A binder for this face of CheW, a chemotaxis protein from Planctomycetia, had to cover exposed valines and isoleucines while accommodating the acidic side chains and arginines around them. All structures and outcomes described here came from computational prediction, and none was measured experimentally.

Target sequence: MTSNNSTAVIDETQTTQYVTFYVGKLLIGLPIDQVQEINRHFDVTQVPHADASIRGVINLRGEVVSVLDLPKILGFGPAEVTRTSRNVIIHHLGERIGLIVDDIADILPIPKNEIRIAPANVKGVEGRFFRGVYTTNTQIAVILDVSETLATDSNASQT

Starting minibinder: MSLSYEEKYEKFKKKYEKYIKETKDKEKKKLYLRIVIGMFDDDDPDMIEIYKKLLKRVEEEFQ

Co-folded model of the target and the binder:
């Protein structure tokens, strides 16, 4: 009737590959299946009245893609584009979104059962931006909650 | 210009193959190629040619 034992064991040990990248000193990851490409297209078109977290839009092969200033959202200040900067294009809830990051790291295999609840603060960033954290002897990688980055409340004197 | 085409090809291929060794899914292999090219200089003509070559190999593998 049910095969709970075999399914539970497999799901608990299954690894997922994460594309990882830096914003400041923070190592951030996203599931590789959520990432569509990585490029260096930073020549955005400004969008009047857009949320302050939106840097602008780009035309990516005929599709308009909003580009978020992830360093700004996470509290590091506006992104400073350098030679190592990248635009990480992700798919989120039927939309394509660009995330400006400071440097690409690597693709990191993470076992599902080793992702812990994110603490309230990771390296000066509020834990609400993360779905979880993966810690090894040498590094901490946080898993980005894209919905929280999009839901950033720019309520400073909006009302 | 510090690397030859062959050196770029081997670095790209080595990184790419590391990521696909556990998948037989054509679309996942193509996705990994698009991600890996972004980890290199994606406007370098050599890297573009390497990407196209490996993409064609993936397409032929699944015909």
């Amino acid at each position: 009737m049910t095969s709970n034992n075999s399914t539970a064991v497999i799901d608990e040990t299954q690894t997922t590959q994460y594309v990882t990248f830096y914003v400041g000193k923070l190592l951030i990851g996203l599931p590789i299946d959520q990432v569509q490409e990585i490029n260096r297209h930073f020549d955005v078109t400004q969008v009047p009245h857009a949320d302050a977290s939106i840097r602008g839009v780009i035309n990516l092969r005929g599709e308009v893609v909003s580009v978020l200033d992830l360093p700004k959202i996470l509290g590091f200040g506006p992104a400073e584009v350098t030679r190592t900067s990248r635009n990480v294009i992700i798919h989120h809830l039927g939309e394509r979104i660009g995330l400006i990051v400071d440097d690409i790291a690597d693709i990191l295999p993470i076992p599902k059962n080793e992702i812990r609840i994110a603490p309230a603060n990771v390296k000066g960033v509020e834990g609400r931006f993360f779905r979880g954290v993966y810690t090894t002897n040498t590094q901490i990688a946080v898993i980005l909650d894209v919905s929280e980055t999009l839901a950033t409340d720019s309520n400073a004197s909006q009302t | 210009m510090s690397l030859s085409y062959e050196e770029k090809y081997e670095k790209f291929k080595k990184k790419y193959e590391k990521y696909i060794k556990e998948t037989k899914d054509k679309e996942k292999k193509k996705l990994y190629l698009r991600i890996v090219i972004g980890m290199f200089d994606d406007d370098d003509p050599d890297m573009i040619e390497i990407y196209k070559k490996l993409l064609k190999r993936v397409e032929e593998e699944f015909q």

Initially, the binder's second helix laid Ile35 against target Val19, Ile32 and Val35, and Met39 against target Ile104 and Ile107. From the first helix, Lys15 and Lys18 paired with target Asp106, while loop residues Asp41 and Asp43 paired with target Arg40.

## Variant 1: Asp43Gln

Asp43Gln increased predicted affinity and became the working design. This loop position gave up its salt bridge and only grazed target Arg40 and His41, while binder Asp42 settled against target Asn39. With binder Asp41 already paired to that arginine, the extra charge may have been dispensable.

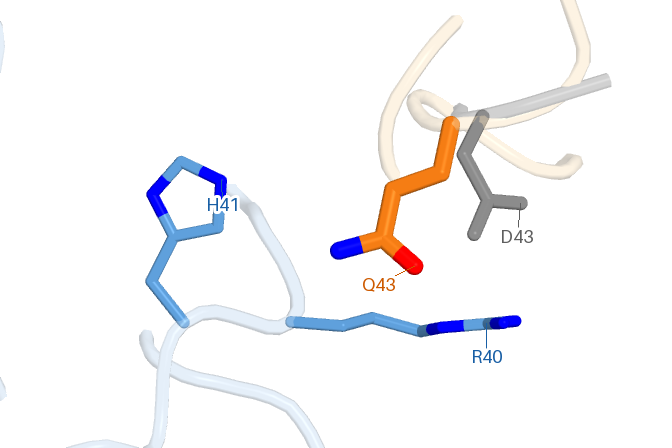
Asp43Gln beside target Arg40 and His41, with the old side chain gray, the new one orange and target residues blue. Dashes in these pictures mark polar contacts in a single prediction; a bond that most other predictions lack is treated as absent in the text.

## Variant 2: Leu31His/Tyr32Ser

Leu31His/Tyr32Ser was predicted to stabilize the complex and was carried forward. His31 kept leucine's contact with target Gln36, reached target Ile32 and hydrogen-bonded to the backbone of target Val35. Ser32 lost tyrosine's packing against target Ile32. Histidine's gains plausibly outweighed that loss, though neither swap was tried alone.

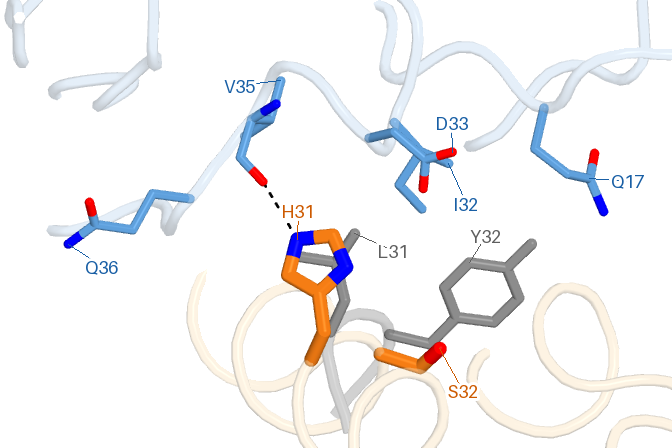
Leu31His/Tyr32Ser with target Gln17, Ile32, Val35 and Gln36.

## Variant 3: Arg34Asn/Asp41Glu/Gln43Pro

Predicted affinity decreased sharply with Arg34Asn/Asp41Glu/Gln43Pro. Asn34 and Glu41 surrendered salt bridges to target Glu37 and Arg40, and Pro43 lost the hydrogen bond that Gln43 by then made to that arginine. New backbone hydrogen bonds and a bridge from Glu41 to target Arg83 apparently could not compensate.

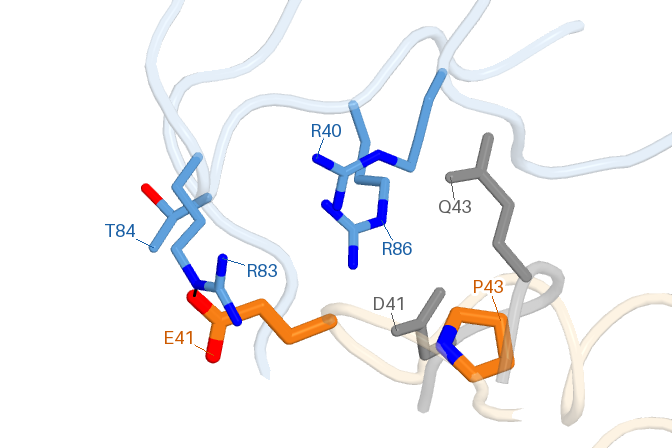
Asp41Glu/Gln43Pro near target Arg40, Arg83 and Arg86, with the old binder laid onto the new pose.

## Variant 4: Lys15Arg/Ile35Ala

Lys15Arg/Ile35Ala was predicted to destabilize the complex. Arg15 still paired with target Asp106, but Ala35 no longer reached target Ile32 or Val35. The binder shifted and its His31 lost the backbone hydrogen bond, suggesting that isoleucine's bulk had helped seat the helix.

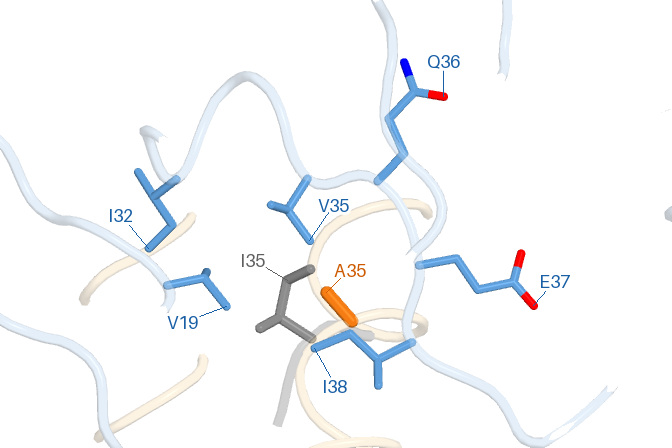
Ile35Ala facing target Ile32, Val35 and Glu37.

## Variant 5: Ser2Asn/Glu10Lys/Gln43Asn

Ser2Asn/Glu10Lys/Gln43Asn brought a large decrease in predicted affinity. Binder positions 2 and 10 had no lasting contact with CheW before or after. Asn43, a methylene shorter than glutamine, lost the hydrogen bond to target Arg40, and binder Asp42 left target Asn39.

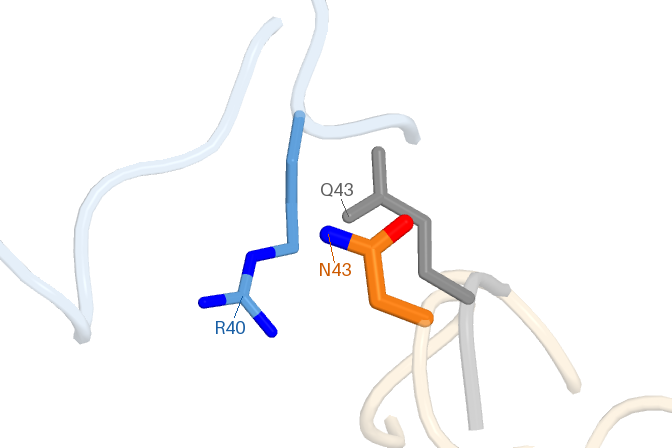
Gln43Asn next to target Arg40.

## Variant 6: Arg34Lys/Asp42Glu

With Arg34Lys/Asp42Glu, predicted affinity decreased. Lys34 lost the salt bridge to target Glu37 yet stayed near the positive target Arg61. That may have outweighed new hydrogen bonds from binder Glu42 to the target Arg40 backbone and from binder Tyr19 to target Asp106.

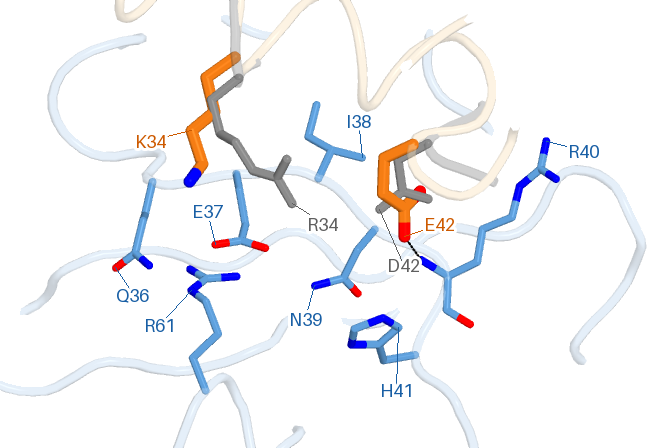
Arg34Lys/Asp42Glu among target Glu37, Asn39, Arg40 and Arg61.

## Variant 7: Gln43Pro

Gln43Pro alone was predicted to destabilize the complex greatly. The hydrogen bond to target Arg40 disappeared, as did contacts from binder Gly38 to target Arg86 and binder Asp42 to target Asn39. Proline restricts the backbone and probably disturbed the surrounding loop.

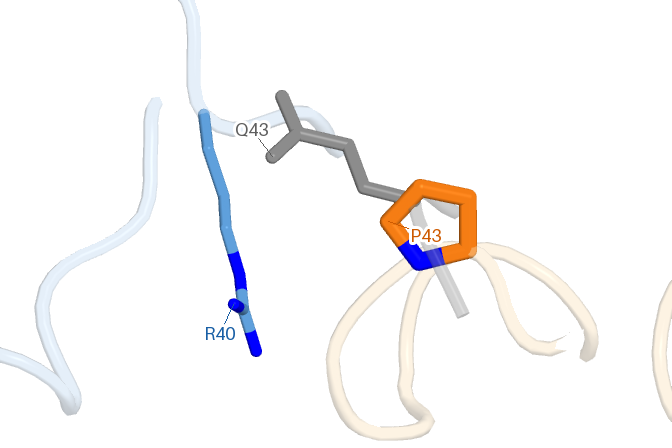
Gln43Pro beside target Arg40.

## Variant 8: Lys15Arg/Ile35Met/Gly38Asp

Lys15Arg/Ile35Met/Gly38Asp decreased predicted affinity steeply. Arg15 kept its salt bridge and Met35 reached target Val19 and Ile38, but binder positions 38 and 40 lost their backbone hydrogen bonds to target Arg86. Replacing glycine may have crowded this end of the helix.

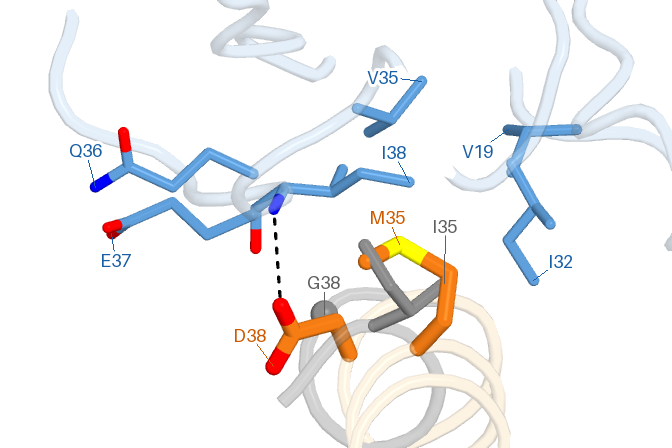
Ile35Met/Gly38Asp against target Val19, Ile32, Val35 and Ile38.

## Variant 9: Tyr19Val/Ile35Leu

A strong destabilization was predicted for Tyr19Val/Ile35Leu. Val19 kept contact with target Ile107 but exchanged target Gln17 for Ile32, while Leu35 lost touch with target Glu37. Both still met hydrophobic partners, so shape may have mattered beyond greasiness.

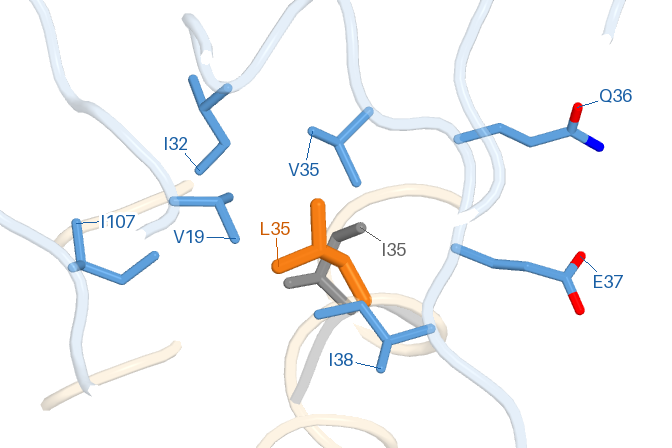
Ile35Leu with target Ile32, Val35 and Glu37.

## Variant 10: Lys15Met/Phe40Tyr/Asp41Asn

Lys15Met/Phe40Tyr/Asp41Asn greatly decreased predicted affinity. Neutral Met15 and Asn41 could not form the salt bridges to target Asp106 and Arg40, and binder Gln43 lost its hydrogen bond too. Tyr40 retained the backbone bond to target Arg86, making the missing charges a likelier cause.

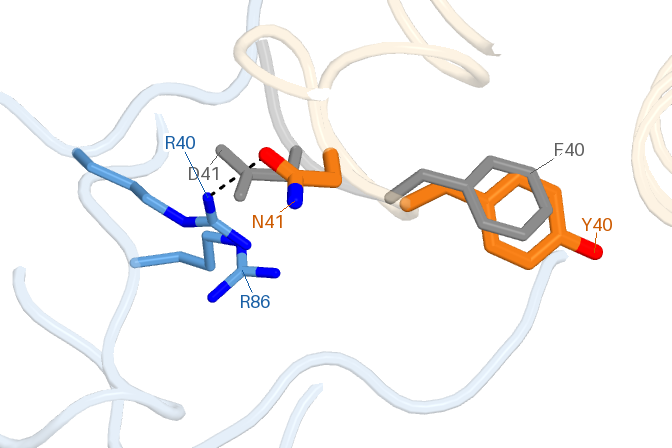
Phe40Tyr/Asp41Asn near target Arg40 and Arg86.

## Variant 11: Lys15Arg/Met39Lys

Lys15Arg/Met39Lys was predicted to destabilize the complex severely. The binder could not be placed reliably, leaving its new contacts unknown. Met39 had rested against target Ile104, Asp106 and Ile107, a partly hydrophobic surface where burying a charge could be costly.

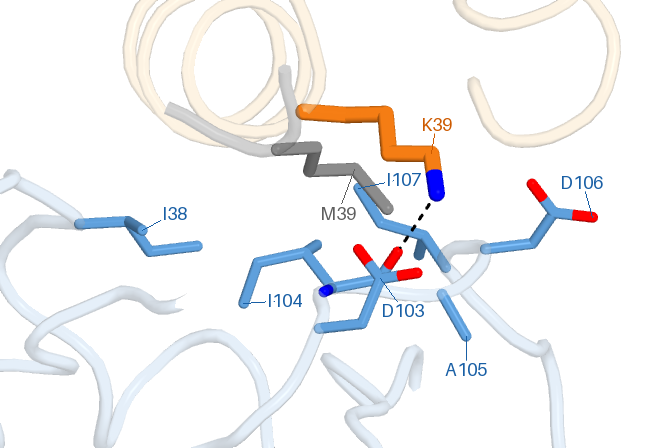
Met39Lys with target Ile104, Asp106 and Ile107.

## Variant 12: Tyr19Phe/Met39Lys

Predicted affinity decreased greatly with Tyr19Phe/Met39Lys. Phe19 preserved tyrosine's packing. Lys39 bonded to target Asp106 and the Ala105 backbone but left target Ile107, and binder Asp42 and Gln43 lost their contacts. The new salt bridge perhaps failed to repay stripping water from lysine.

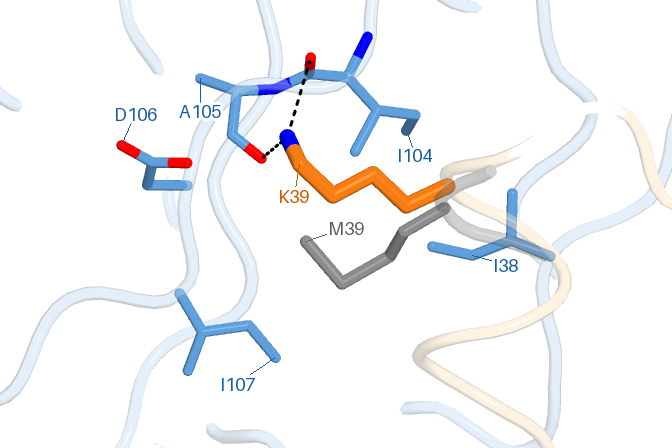
Met39Lys beside target Ile104, Ala105, Asp106 and Ile107.

## Variant 13: Lys15Arg/Arg34Tyr/Ile35Phe

Lys15Arg/Arg34Tyr/Ile35Phe strongly destabilized the modelled complex. Arg15 stayed paired with target Asp106, but Tyr34 replaced the salt bridge to target Glu37 with a hydrogen bond. Phe35 spread across the neighbouring strands, and binder His31 switched its backbone partner from target Val35 to Gln36, possibly displaced by the added bulk.

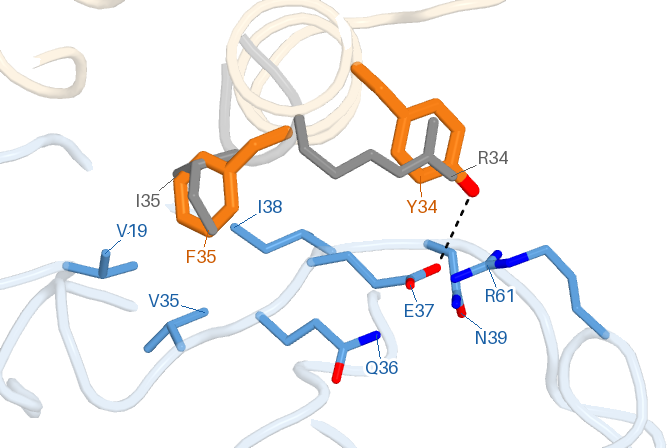
Arg34Tyr/Ile35Phe over target Val19, Val35, Glu37 and Ile38.

## Variant 14: Arg34Lys/Ile35Phe/Asp41Ser

For Arg34Lys/Ile35Phe/Asp41Ser, the decrease in predicted affinity was large. No trustworthy arrangement emerged, so new contacts could not explain it. The original residues had supplied hydrophobic packing and salt bridges to target Glu37 and Arg40.

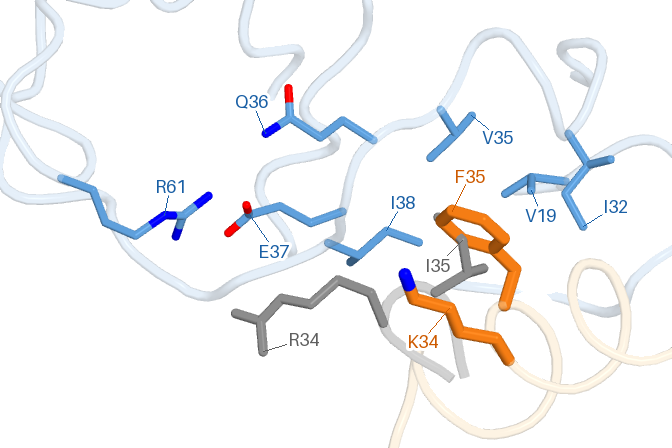
Arg34Lys/Ile35Phe with target Val35, Glu37 and Arg61.

## Variant 15: Arg34Met/Phe40His/Gln43Arg

Arg34Met/Phe40His/Gln43Arg was predicted to be highly destabilizing. Met34 and His40 disengaged, forfeiting the salt bridge to target Glu37 and the backbone bond to target Arg86. Arg43 put a positive charge beside target Arg40, presumably adding repulsion.

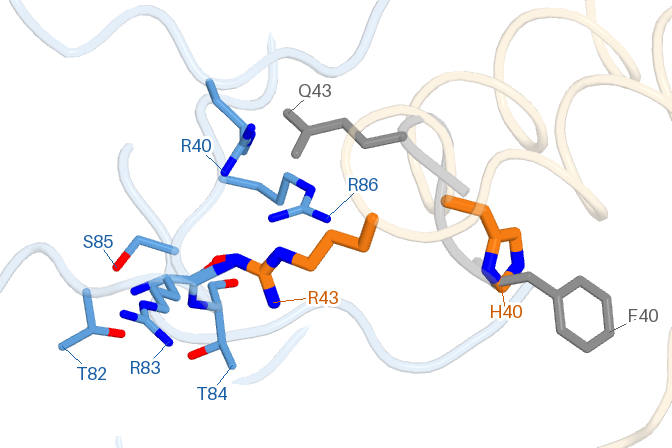
Phe40His/Gln43Arg near target Arg40 and Arg86, with the old binder laid onto the new pose.

## Variant 16: Lys18Arg/Phe40Trp

Lys18Arg/Phe40Trp sharply decreased predicted affinity. Lys18 had by then only brushed target Gln17, whereas Arg18 paired with target Asp106, and binder Tyr19 gained hydrogen bonds. However, Trp40 lost the backbone bond to target Arg86, perhaps because its larger ring moved the helix end.

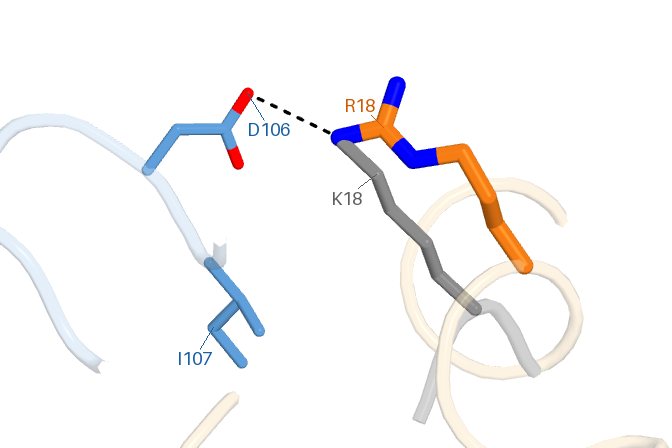
Lys18Arg beside target Asp106 and Ile107.

## Variant 17: Ser2Asn

On its own, Ser2Asn decreased predicted affinity. Neither residue at this N-terminal position engaged CheW consistently, so the contacts offered no explanation. The swap may also have contributed to the loss in variant 5.

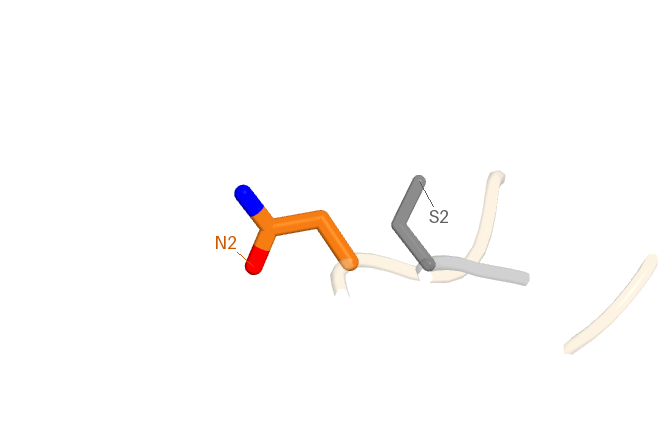
Ser2Asn, with no target residue close enough to draw.

## Variant 18: Ile20Lys/Ser32Tyr/Met47Trp

Ile20Lys/Ser32Tyr/Met47Trp increased predicted affinity and became the working design. Unlike serine, the restored Tyr32 lay against target Gln17 and Ile32 and hydrogen-bonded to the glutamine. Binder Tyr19 gained hydrogen bonds to target Gln17 and Asp106. Positions 20 and 47, in the first and third helices, stayed off the interface, so tyrosine was the likeliest contributor, although it was not isolated.

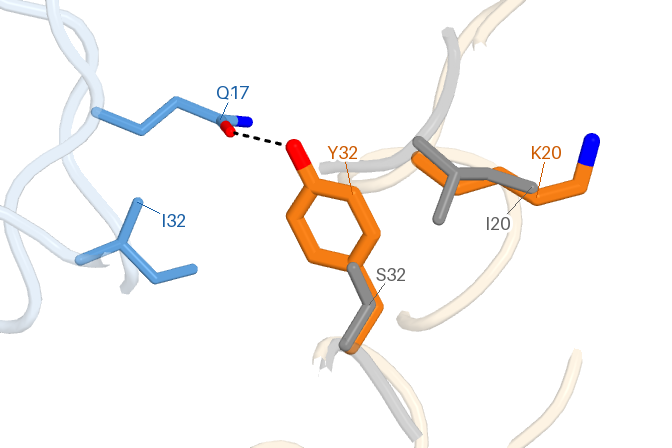
Ile20Lys/Ser32Tyr with target Gln17 and Ile32.

## What this site wanted

The best design was variant 18, with predicted affinity far above the start. Its net swaps were Ile20Lys/Leu31His/Asp43Gln/Met47Trp.

Final sequence: MSLSYEEKYEKFKKKYEKYKKETKDKEKKKHYLRIVIGMFDDQDPDWIEIYKKLLKRVEEEFQ

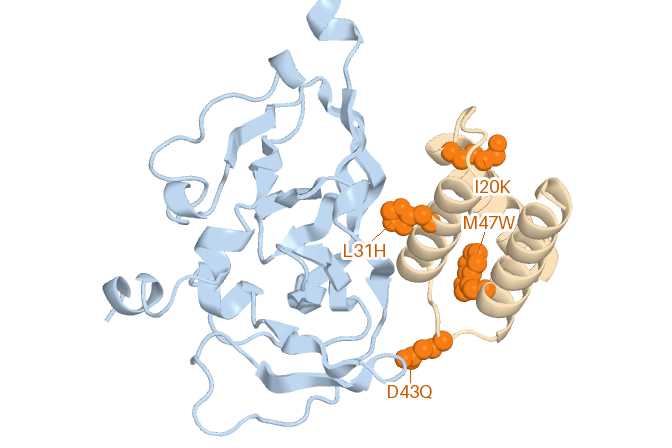
The final complex, with CheW pale blue, the binder pale orange and side chains that differ from the start as orange spheres.

The predictions favored a hydrophobic centre, with binder Ile35 on target Val35 and binder Met39 on target Ile104 and Ile107. Around it, they favored rings able both to pack and to hydrogen-bond: binder Tyr19, His31 and Tyr32. At the edges, binder Arg34 matched target Glu37, binder Asp41 matched target Arg40, and a first-helix lysine (Lys18 in the final model) matched target Asp106. Binder Gly38 and Phe40 offered their backbones to target Arg86, while glutamine was the preferred residue tried at 43, next to the contact between binder Asp42 and target Asn39.

The clearest swaps to avoid were Gln43Pro and, less severely, Ser2Asn, each of which lowered predicted affinity alone. On the weaker evidence of combined swaps, the predictions also disfavored reshaping binder Ile35, putting lysine at 39, replacing binder Arg34 or Asp41, and disturbing the backbone bonds to target Arg86, even when new contacts appeared elsewhere.